User: The target is an HTH LysR-type domain-containing protein from Pararhodobacter oceanensis.

Target sequence: MNDAQRDYDIARLRTFVAIVKTGDLQAAAEQLKTSHAQVSVRLRSLEDHWGVELFKRTPSGMILTAAGAALLPKARAILAESNPNPIRKRHDPGG

Starting nanobody, numbered sequentially: QVQLQESGGGLVQAGGSLRLSCAASEHTSSRGLAGWFRQAPGKEREFVAAIRWSNGSTYYADSVKGRFTISRDNAKRTQYLQMSSLKPEDTAVYYCAAGELKVISDESGVYDYWGQGTQVTVSS

Predicted complex (target, then binder):
Amino acid sequence: MNDAQRDYDIARLRTFVAIVKTGDLQAAAEQLKTSHAQVSVRLRSLEDHWGVELFKRTPSGMILTAAGAALLPKARAILAESNPNPIRKRHDPGG
Amino acid sequence: QVQLQESGGGLVQAGGSLRLSCAASEHTSSRGLAGWFRQAPGKEREFVAAIRWSNGSTYYADSVKGRFTISRDNAKRTQYLQMSSLKPEDTAVYYCAAGELKVISDESGVYDYWGQGTQVTVSS
């Protein structure tokens, strides 16, 4: 895997985590300093890559699916290893 | 550090109503996700309802849609579940839950904090 593909993979995971943290595509776009369209494209690309829906879209908003819930800890771990000296709020969660 | 405490459970006849409350020991830091789950004897814990603290967006399990309403009161650090048109099938221990995530989810694993549960019994 070359550096360009790895950078793209990381961008898609950052986009996923931003949607989870902010709750919607527009807020994620604002946090990432990019467009709503770019967020949508990255999310669709990630869902296509895994062959699953990470979110369901409803009239009341986006709903994280079981697949999305399973991906989240993995995405956080991958992103933490790409970010030197991560600051952790809970280094001992008690089990 | 967040502790959740449910109240308002009890015995009610079918067709009746109850309002469950869940108070948090401190204001949640994330303005994240609040939810209710329930567990009947011999069944797995199941999702009931969720609300996103920041904007009040809600999501309901199909089995309770139209009968239950989740709400929140930021000033009191409290979430509520108004239950109406209760059926014997709603008999369960009801758990309030809270999470730091802002996206709504019906998956119990994304909720970080849980109450001890309150019994709701619906008699026919």

All structures and effects on binding here are computed predictions, not measurements.

What do the binder changes Tyr59Ala, Val103Leu and Val110Gln do in the first trial?

Model: The variant is predicted to bind far worse, so the starting design stays the reference. There, CDR2 Tyr59 rests on target Ile63. In CDR3, Val110 meets target Ala69, while Val103 forms a backbone hydrogen bond with target Val20 and nestles among Val20, Phe55, Met62 and Leu64. The variant cannot be placed reliably, leaving its contacts unknown.

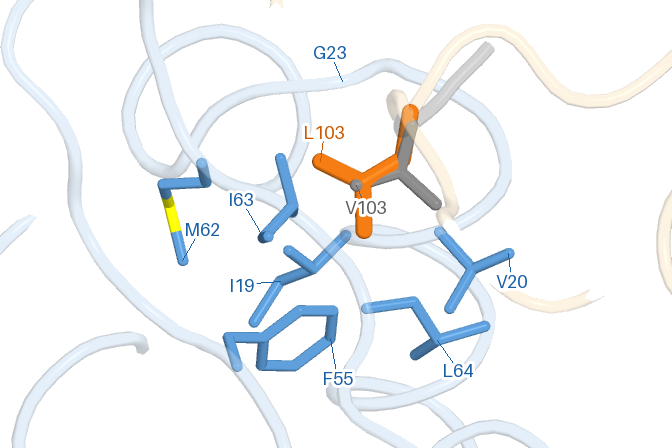
Val103Leu near target Val20, Phe55 and Leu64, with the old side chain gray, the new orange and target residues blue. Each close-up shows one of several predicted models, with close polar atoms joined by dashes; some don't hold up in repeat predictions, and the text doesn't count them.

User: What about Lys102Trp with Val103Leu?

Model: This pair is predicted to be severely damaging. Binder Lys102 normally lies against target Lys21 and Thr22 and, like Val103, hydrogen-bonds to the target's Val20 backbone. Larger side chains might crowd this pairing, but no dependable pose shows it.

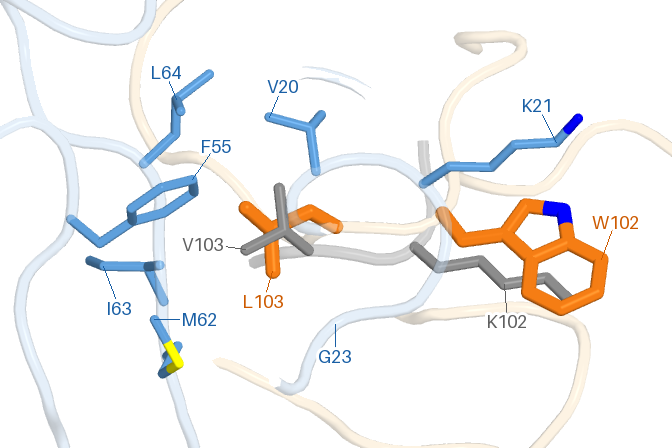
Val103Leu and Lys102Trp beside target Val20, Lys21 and Phe55.

User: And Val103Asp with Glu107Leu?

Model: The modelled interface deteriorates sharply, with no trustworthy pose. Aspartate would bring charge into a hydrophobic patch, which is usually costly, but replacing binder Glu107, which touches target Ala66 and Ala69, could also contribute.

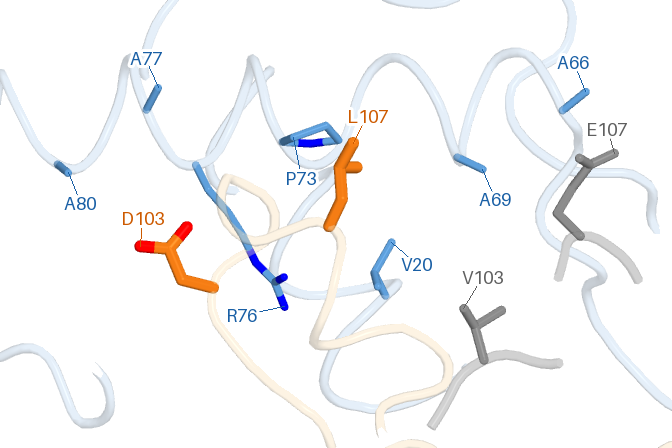
Glu107Leu and Val103Asp laid onto the reference pose, with target Val20, Ala66 and Ala69.

User: How do Ser105Thr and Gly109Gln fare?

Model: They are predicted to be beneficial, and this design becomes the reference. In CDR3, Thr105 keeps serine's hydrogen bond to the target's Leu64 backbone and adds packing against that residue, plausibly through its extra methyl. Binder Gln109 reaches target Ala69, where glycine had no lasting contact. Either or both could explain the gain.

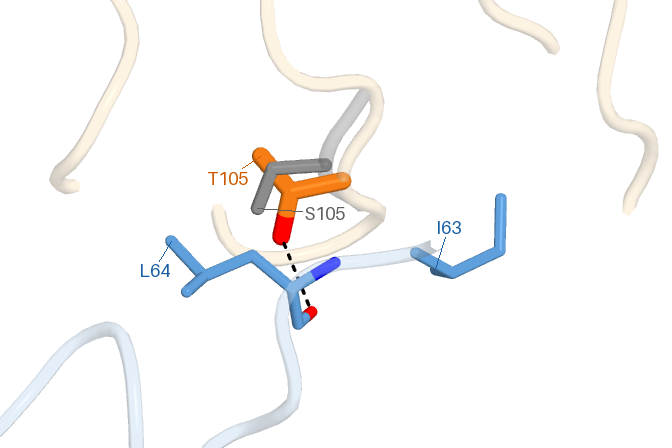
Ser105Thr beside target Ile63 and Leu64.

User: What follows from Ser29Asn and Ser57Arg?

Model: The design is predicted to bind much worse. Position 29, in CDR1, makes no steady contact either way. Binder Ser57 only grazes target Ser60, whereas Arg57 forms a salt bridge with target Asp24 and touches Ala27. The binder sits differently, however, so that bridge is no simple addition to the existing interface.

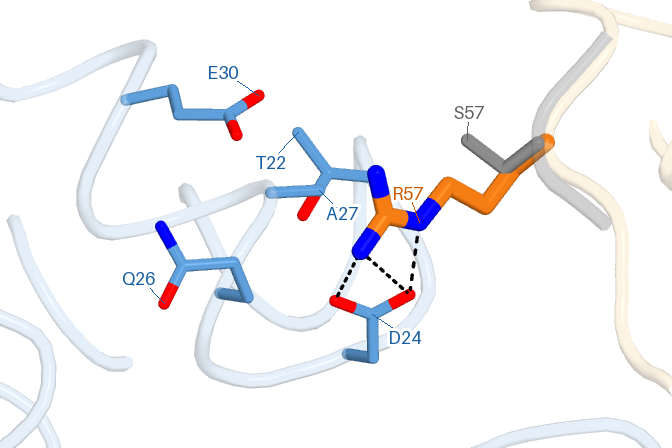
Ser57Arg near target Asp24 and Ala27, with the old binder laid onto the new pose.

User: What about Thr58Pro, Tyr59Arg and Val103Ile?

Model: Together they are predicted to be strongly deleterious, and the pose is uncertain. In the reference, binder Thr58 hydrogen-bonds through its backbone to target Ser60, and binder Tyr59 bonds to target Lys56. Proline may distort this stretch, arginine removes the ring beside target Ile63, and isoleucine may fit poorly against target Val20 and Phe55.

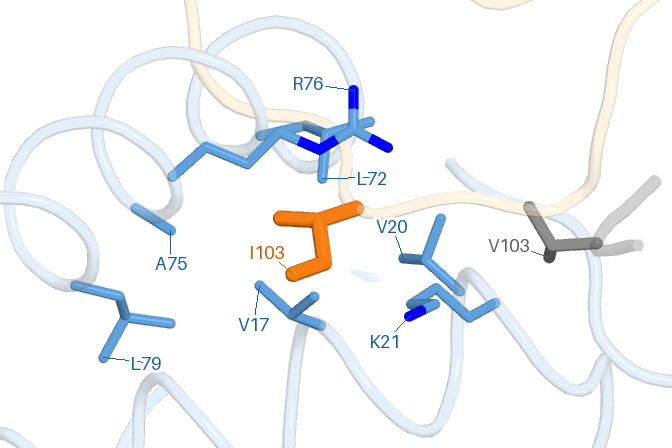
Val103Ile laid onto the reference pose, with target Val20, Leu72 and Arg76.

User: And Ser57Tyr, Val103Thr and Ile104Val?

Model: Predicted binding is far worse, with no reliable placement. Threonine resembles valine but would put a hydroxyl in the hydrophobic patch, while a shorter residue 104 may cover target Ile63 less well. Neither effect can be separated from the added bulk at binder position 57.

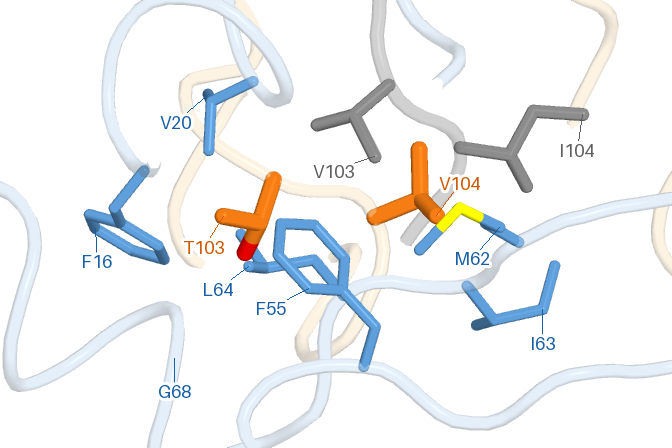
Val103Thr and Ile104Val laid onto the reference pose, with target Val20, Phe55 and Ile63.

User: What do Leu101Val, Lys102Ala and Ile104Leu do?

Model: The modelled interface improves, making this the reference. Binder Val101 keeps target Val20 and Lys21 but gives up Arg76. Binder Ala102 still touches target Thr22 and now pairs with the backbone of Lys21 as well as Val20. Binder Leu104 retains the packing on target Ile63 and the backbone bond to Leu64. Smaller side chains may let CDR3 settle closer, outweighing binder Arg52's lost bond to target Gly23, though no change is isolated.

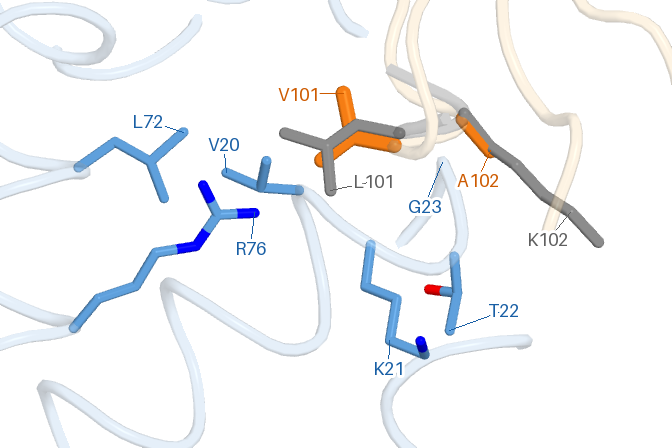
Lys102Ala and Leu101Val near target Val20, Lys21, Thr22 and Arg76.

User: How about Tyr59Phe with Val110Ser?

Model: The pair is predicted to be highly damaging. Binder Phe59 still meets target Ile63 but lacks the hydroxyl to bond with Lys56, and binder Ser110 only skims target Leu64 and Ala69. The backbone bond to target Lys21 also disappears. Both polar and packing losses may matter.

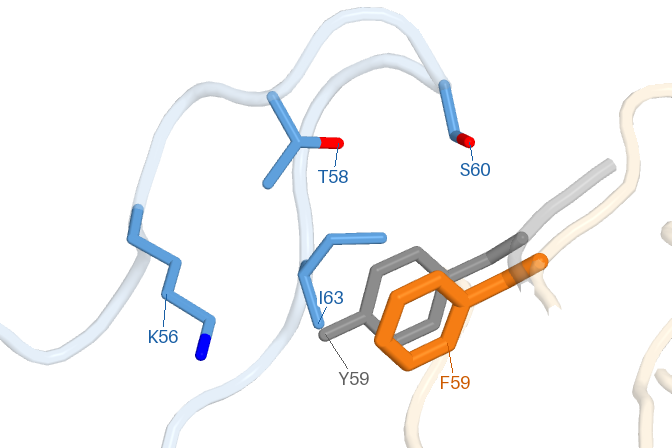
Tyr59Phe beside target Lys56 and Ile63.

User: And Val103Ser with Gln109Pro?

Model: This variant is predicted to bind far worse, and its position is unresolved. Serine offers less nonpolar surface to target Val20, Phe55 and Leu64, while proline might bend CDR3 where glutamine meets target Ala69.

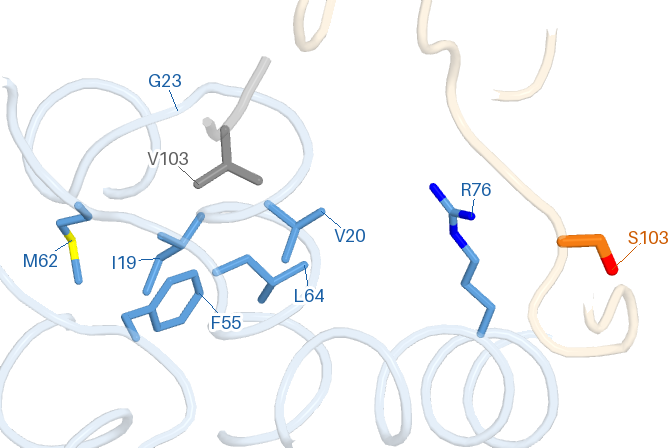
Val103Ser laid onto the reference pose, with target Val20, Phe55 and Leu64.

User: What happens with Tyr59Met and Glu107His?

Model: The modelled interface deteriorates greatly. Methionine preserves contact with target Ile63 but loses the Lys56 bond, and histidine keeps target Ala66 and Ala69 but loses Thr65. Binder Thr105 also drops its bond to target Leu64, and a new backbone bond to target Met62 apparently cannot compensate.

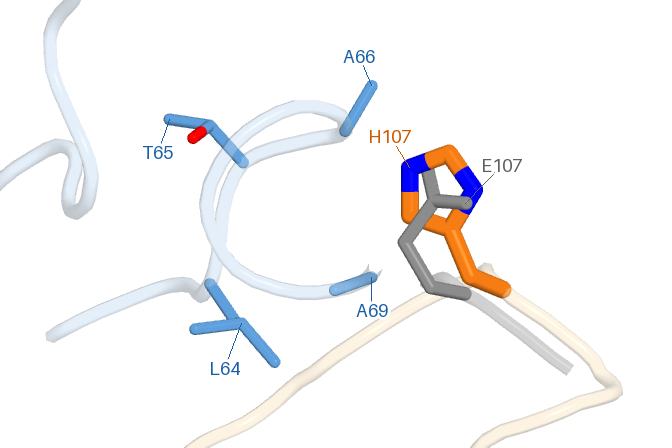
Glu107His near target Thr65, Ala66 and Ala69.

User: What about Leu104Tyr and Gln109Tyr?

Model: They are predicted to be strongly deleterious. Locally, binder Tyr104 adds a backbone bond to target Met62, and binder Tyr109 bonds to the target backbone at Ala69 and Ala70. But binder Arg52 loses its hydrogen bond to target Thr22 and its salt bridge with Asp24, suggesting that the rings fit at CDR2's expense.

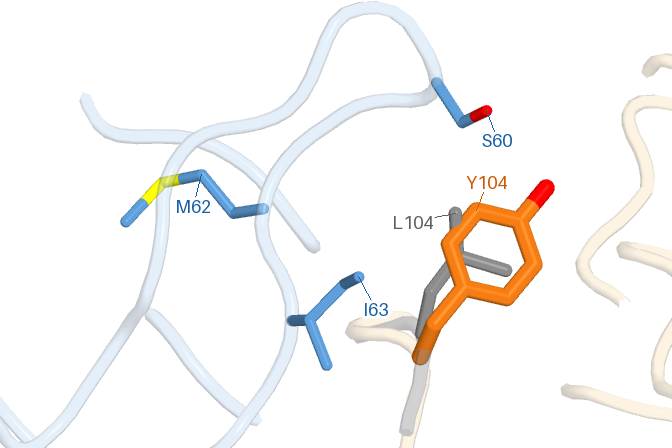
Leu104Tyr beside target Ser60, Met62 and Ile63.

User: How does the trial of Arg52Lys, Thr58Ser and Tyr59Ser go?

Model: Much worse binding is predicted. Binder residues 52 and 59 disengage, Ser58 merely brushes target Ser60, and CDR3 loses backbone bonds to target Val20 and Lys21. Lysine keeps the positive charge, but here does not reproduce arginine's contacts with target Thr22, Gly23 and Asp24.

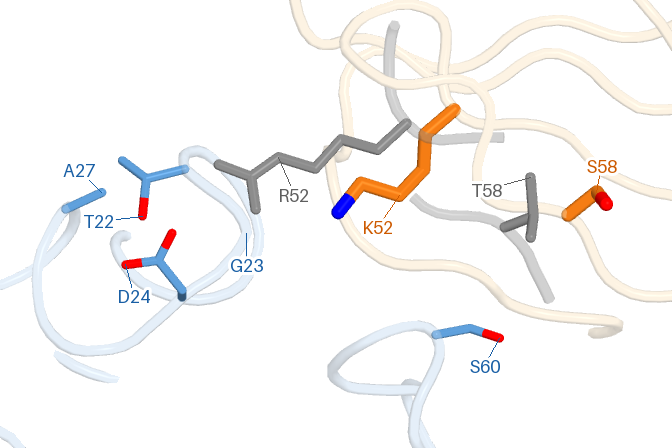
Arg52Lys and Thr58Ser with target Thr22, Asp24 and Ser60.

User: And Arg52Phe with Ser57Tyr?

Model: This combination is predicted to be very damaging. Binder Tyr57 gains packing against target Ser60, but phenylalanine cannot supply arginine's polar bonds and finds no stable partner. CDR3 again loses backbone bonds to target Val20 and Lys21.

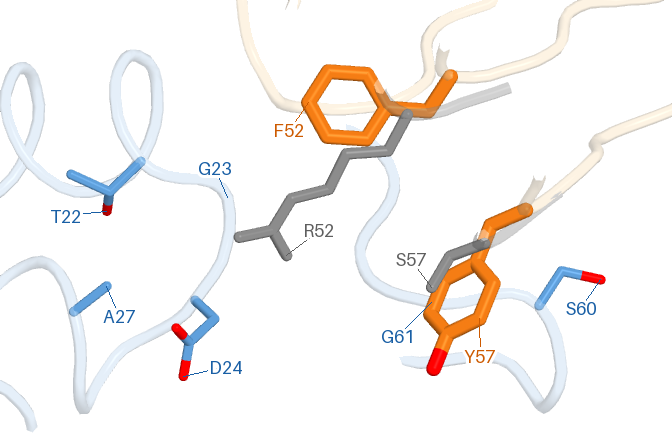
Arg52Phe and Ser57Tyr with target Thr22, Asp24 and Ser60.

User: What do Tyr59Pro, Leu104Phe and Asp106Gln do?

Model: The modelled interface deteriorates markedly. Binder Pro59 touches target Ser60 instead of Lys56 and Ile63. Binder Phe104 keeps its backbone bond to target Leu64 but also leaves Ile63, while binder residue 106 loses only a faint contact. Uncovering target Ile63 may be part of the cost.

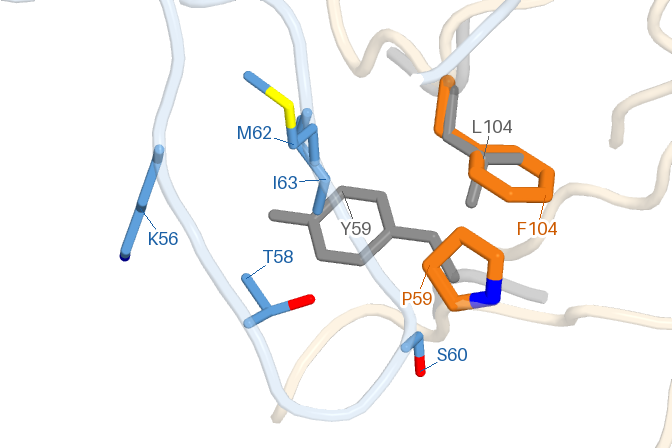
Leu104Phe and Tyr59Pro near target Lys56, Ser60 and Ile63.

User: How about Arg52Trp with Asp106Leu?

Model: The design is predicted to bind far worse. Tryptophan holds none of arginine's contacts, and leucine hardly reaches target Ile63. Binder Arg31 now bonds to target Thr22, but binder Val103 slips off target Leu64, suggesting a less favorable seating.

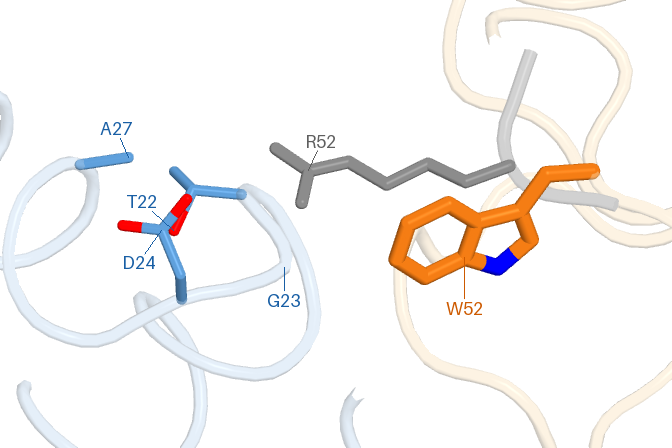
Arg52Trp near target Thr22, Gly23 and Asp24.

User: And Val101Ala with Leu104Tyr?

Model: These are predicted to be severely deleterious. Alanine retains target Val20 but loses Lys21, and tyrosine no longer rests on target Ile63. Binder Arg52 loses its polar bonds, as in the other Leu104Tyr trial, which hints that this ring disturbs CDR2.

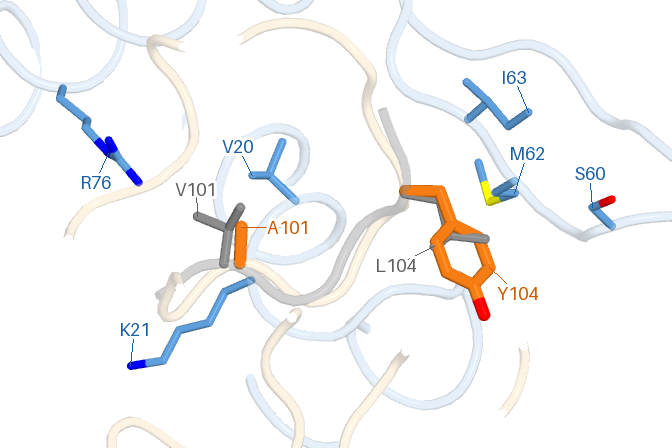
Leu104Tyr and Val101Ala with target Val20, Lys21 and Ile63.

User: Which design is best overall?

Model: The reference carrying Leu101Val, Lys102Ala, Ile104Leu, Ser105Thr and Gly109Gln is predicted to bind far better than the start, with a confidently modelled interface.

Its sequence: QVQLQESGGGLVQAGGSLRLSCAASEHTSSRGLAGWFRQAPGKEREFVAAIRWSNGSTYYADSVKGRFTISRDNAKRTQYLQMSSLKPEDTAVYYCAAGEVAVLTDESQVYDYWGQGTQVTVSS

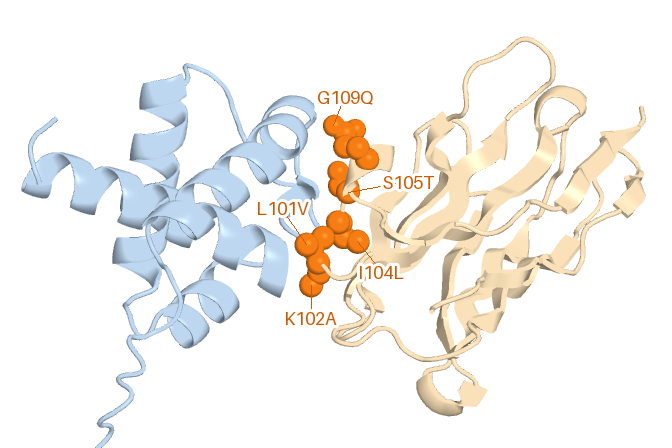
The final complex, with the target pale blue, the binder pale orange and side chains differing from the start as orange spheres.

User: What does this target want from a binder?

Model: The predictions favor a CDR3 whose backbone pairs with target Val20, Lys21 and Leu64, carrying modest aliphatic side chains: Val101, Ala102, Val103 and Leu104. Binder Thr105 adds a hydroxyl and packing at target Leu64, while binder Glu107, Gln109 and Val110 cover the helix around target Ala69.

In CDR2, they favor Arg52 for its bonds to target Thr22 and Asp24, the Thr58 backbone for target Ser60, and Tyr59 for both target Lys56 and Ile63.

They disfavor designs that replace binder Arg52, Tyr59 or Val103, even conservatively, put an aromatic ring at 104, or introduce proline at contact positions. Because changes come in groups, these preferences are inferences, but new contacts repeatedly fail to help when established ones are lost.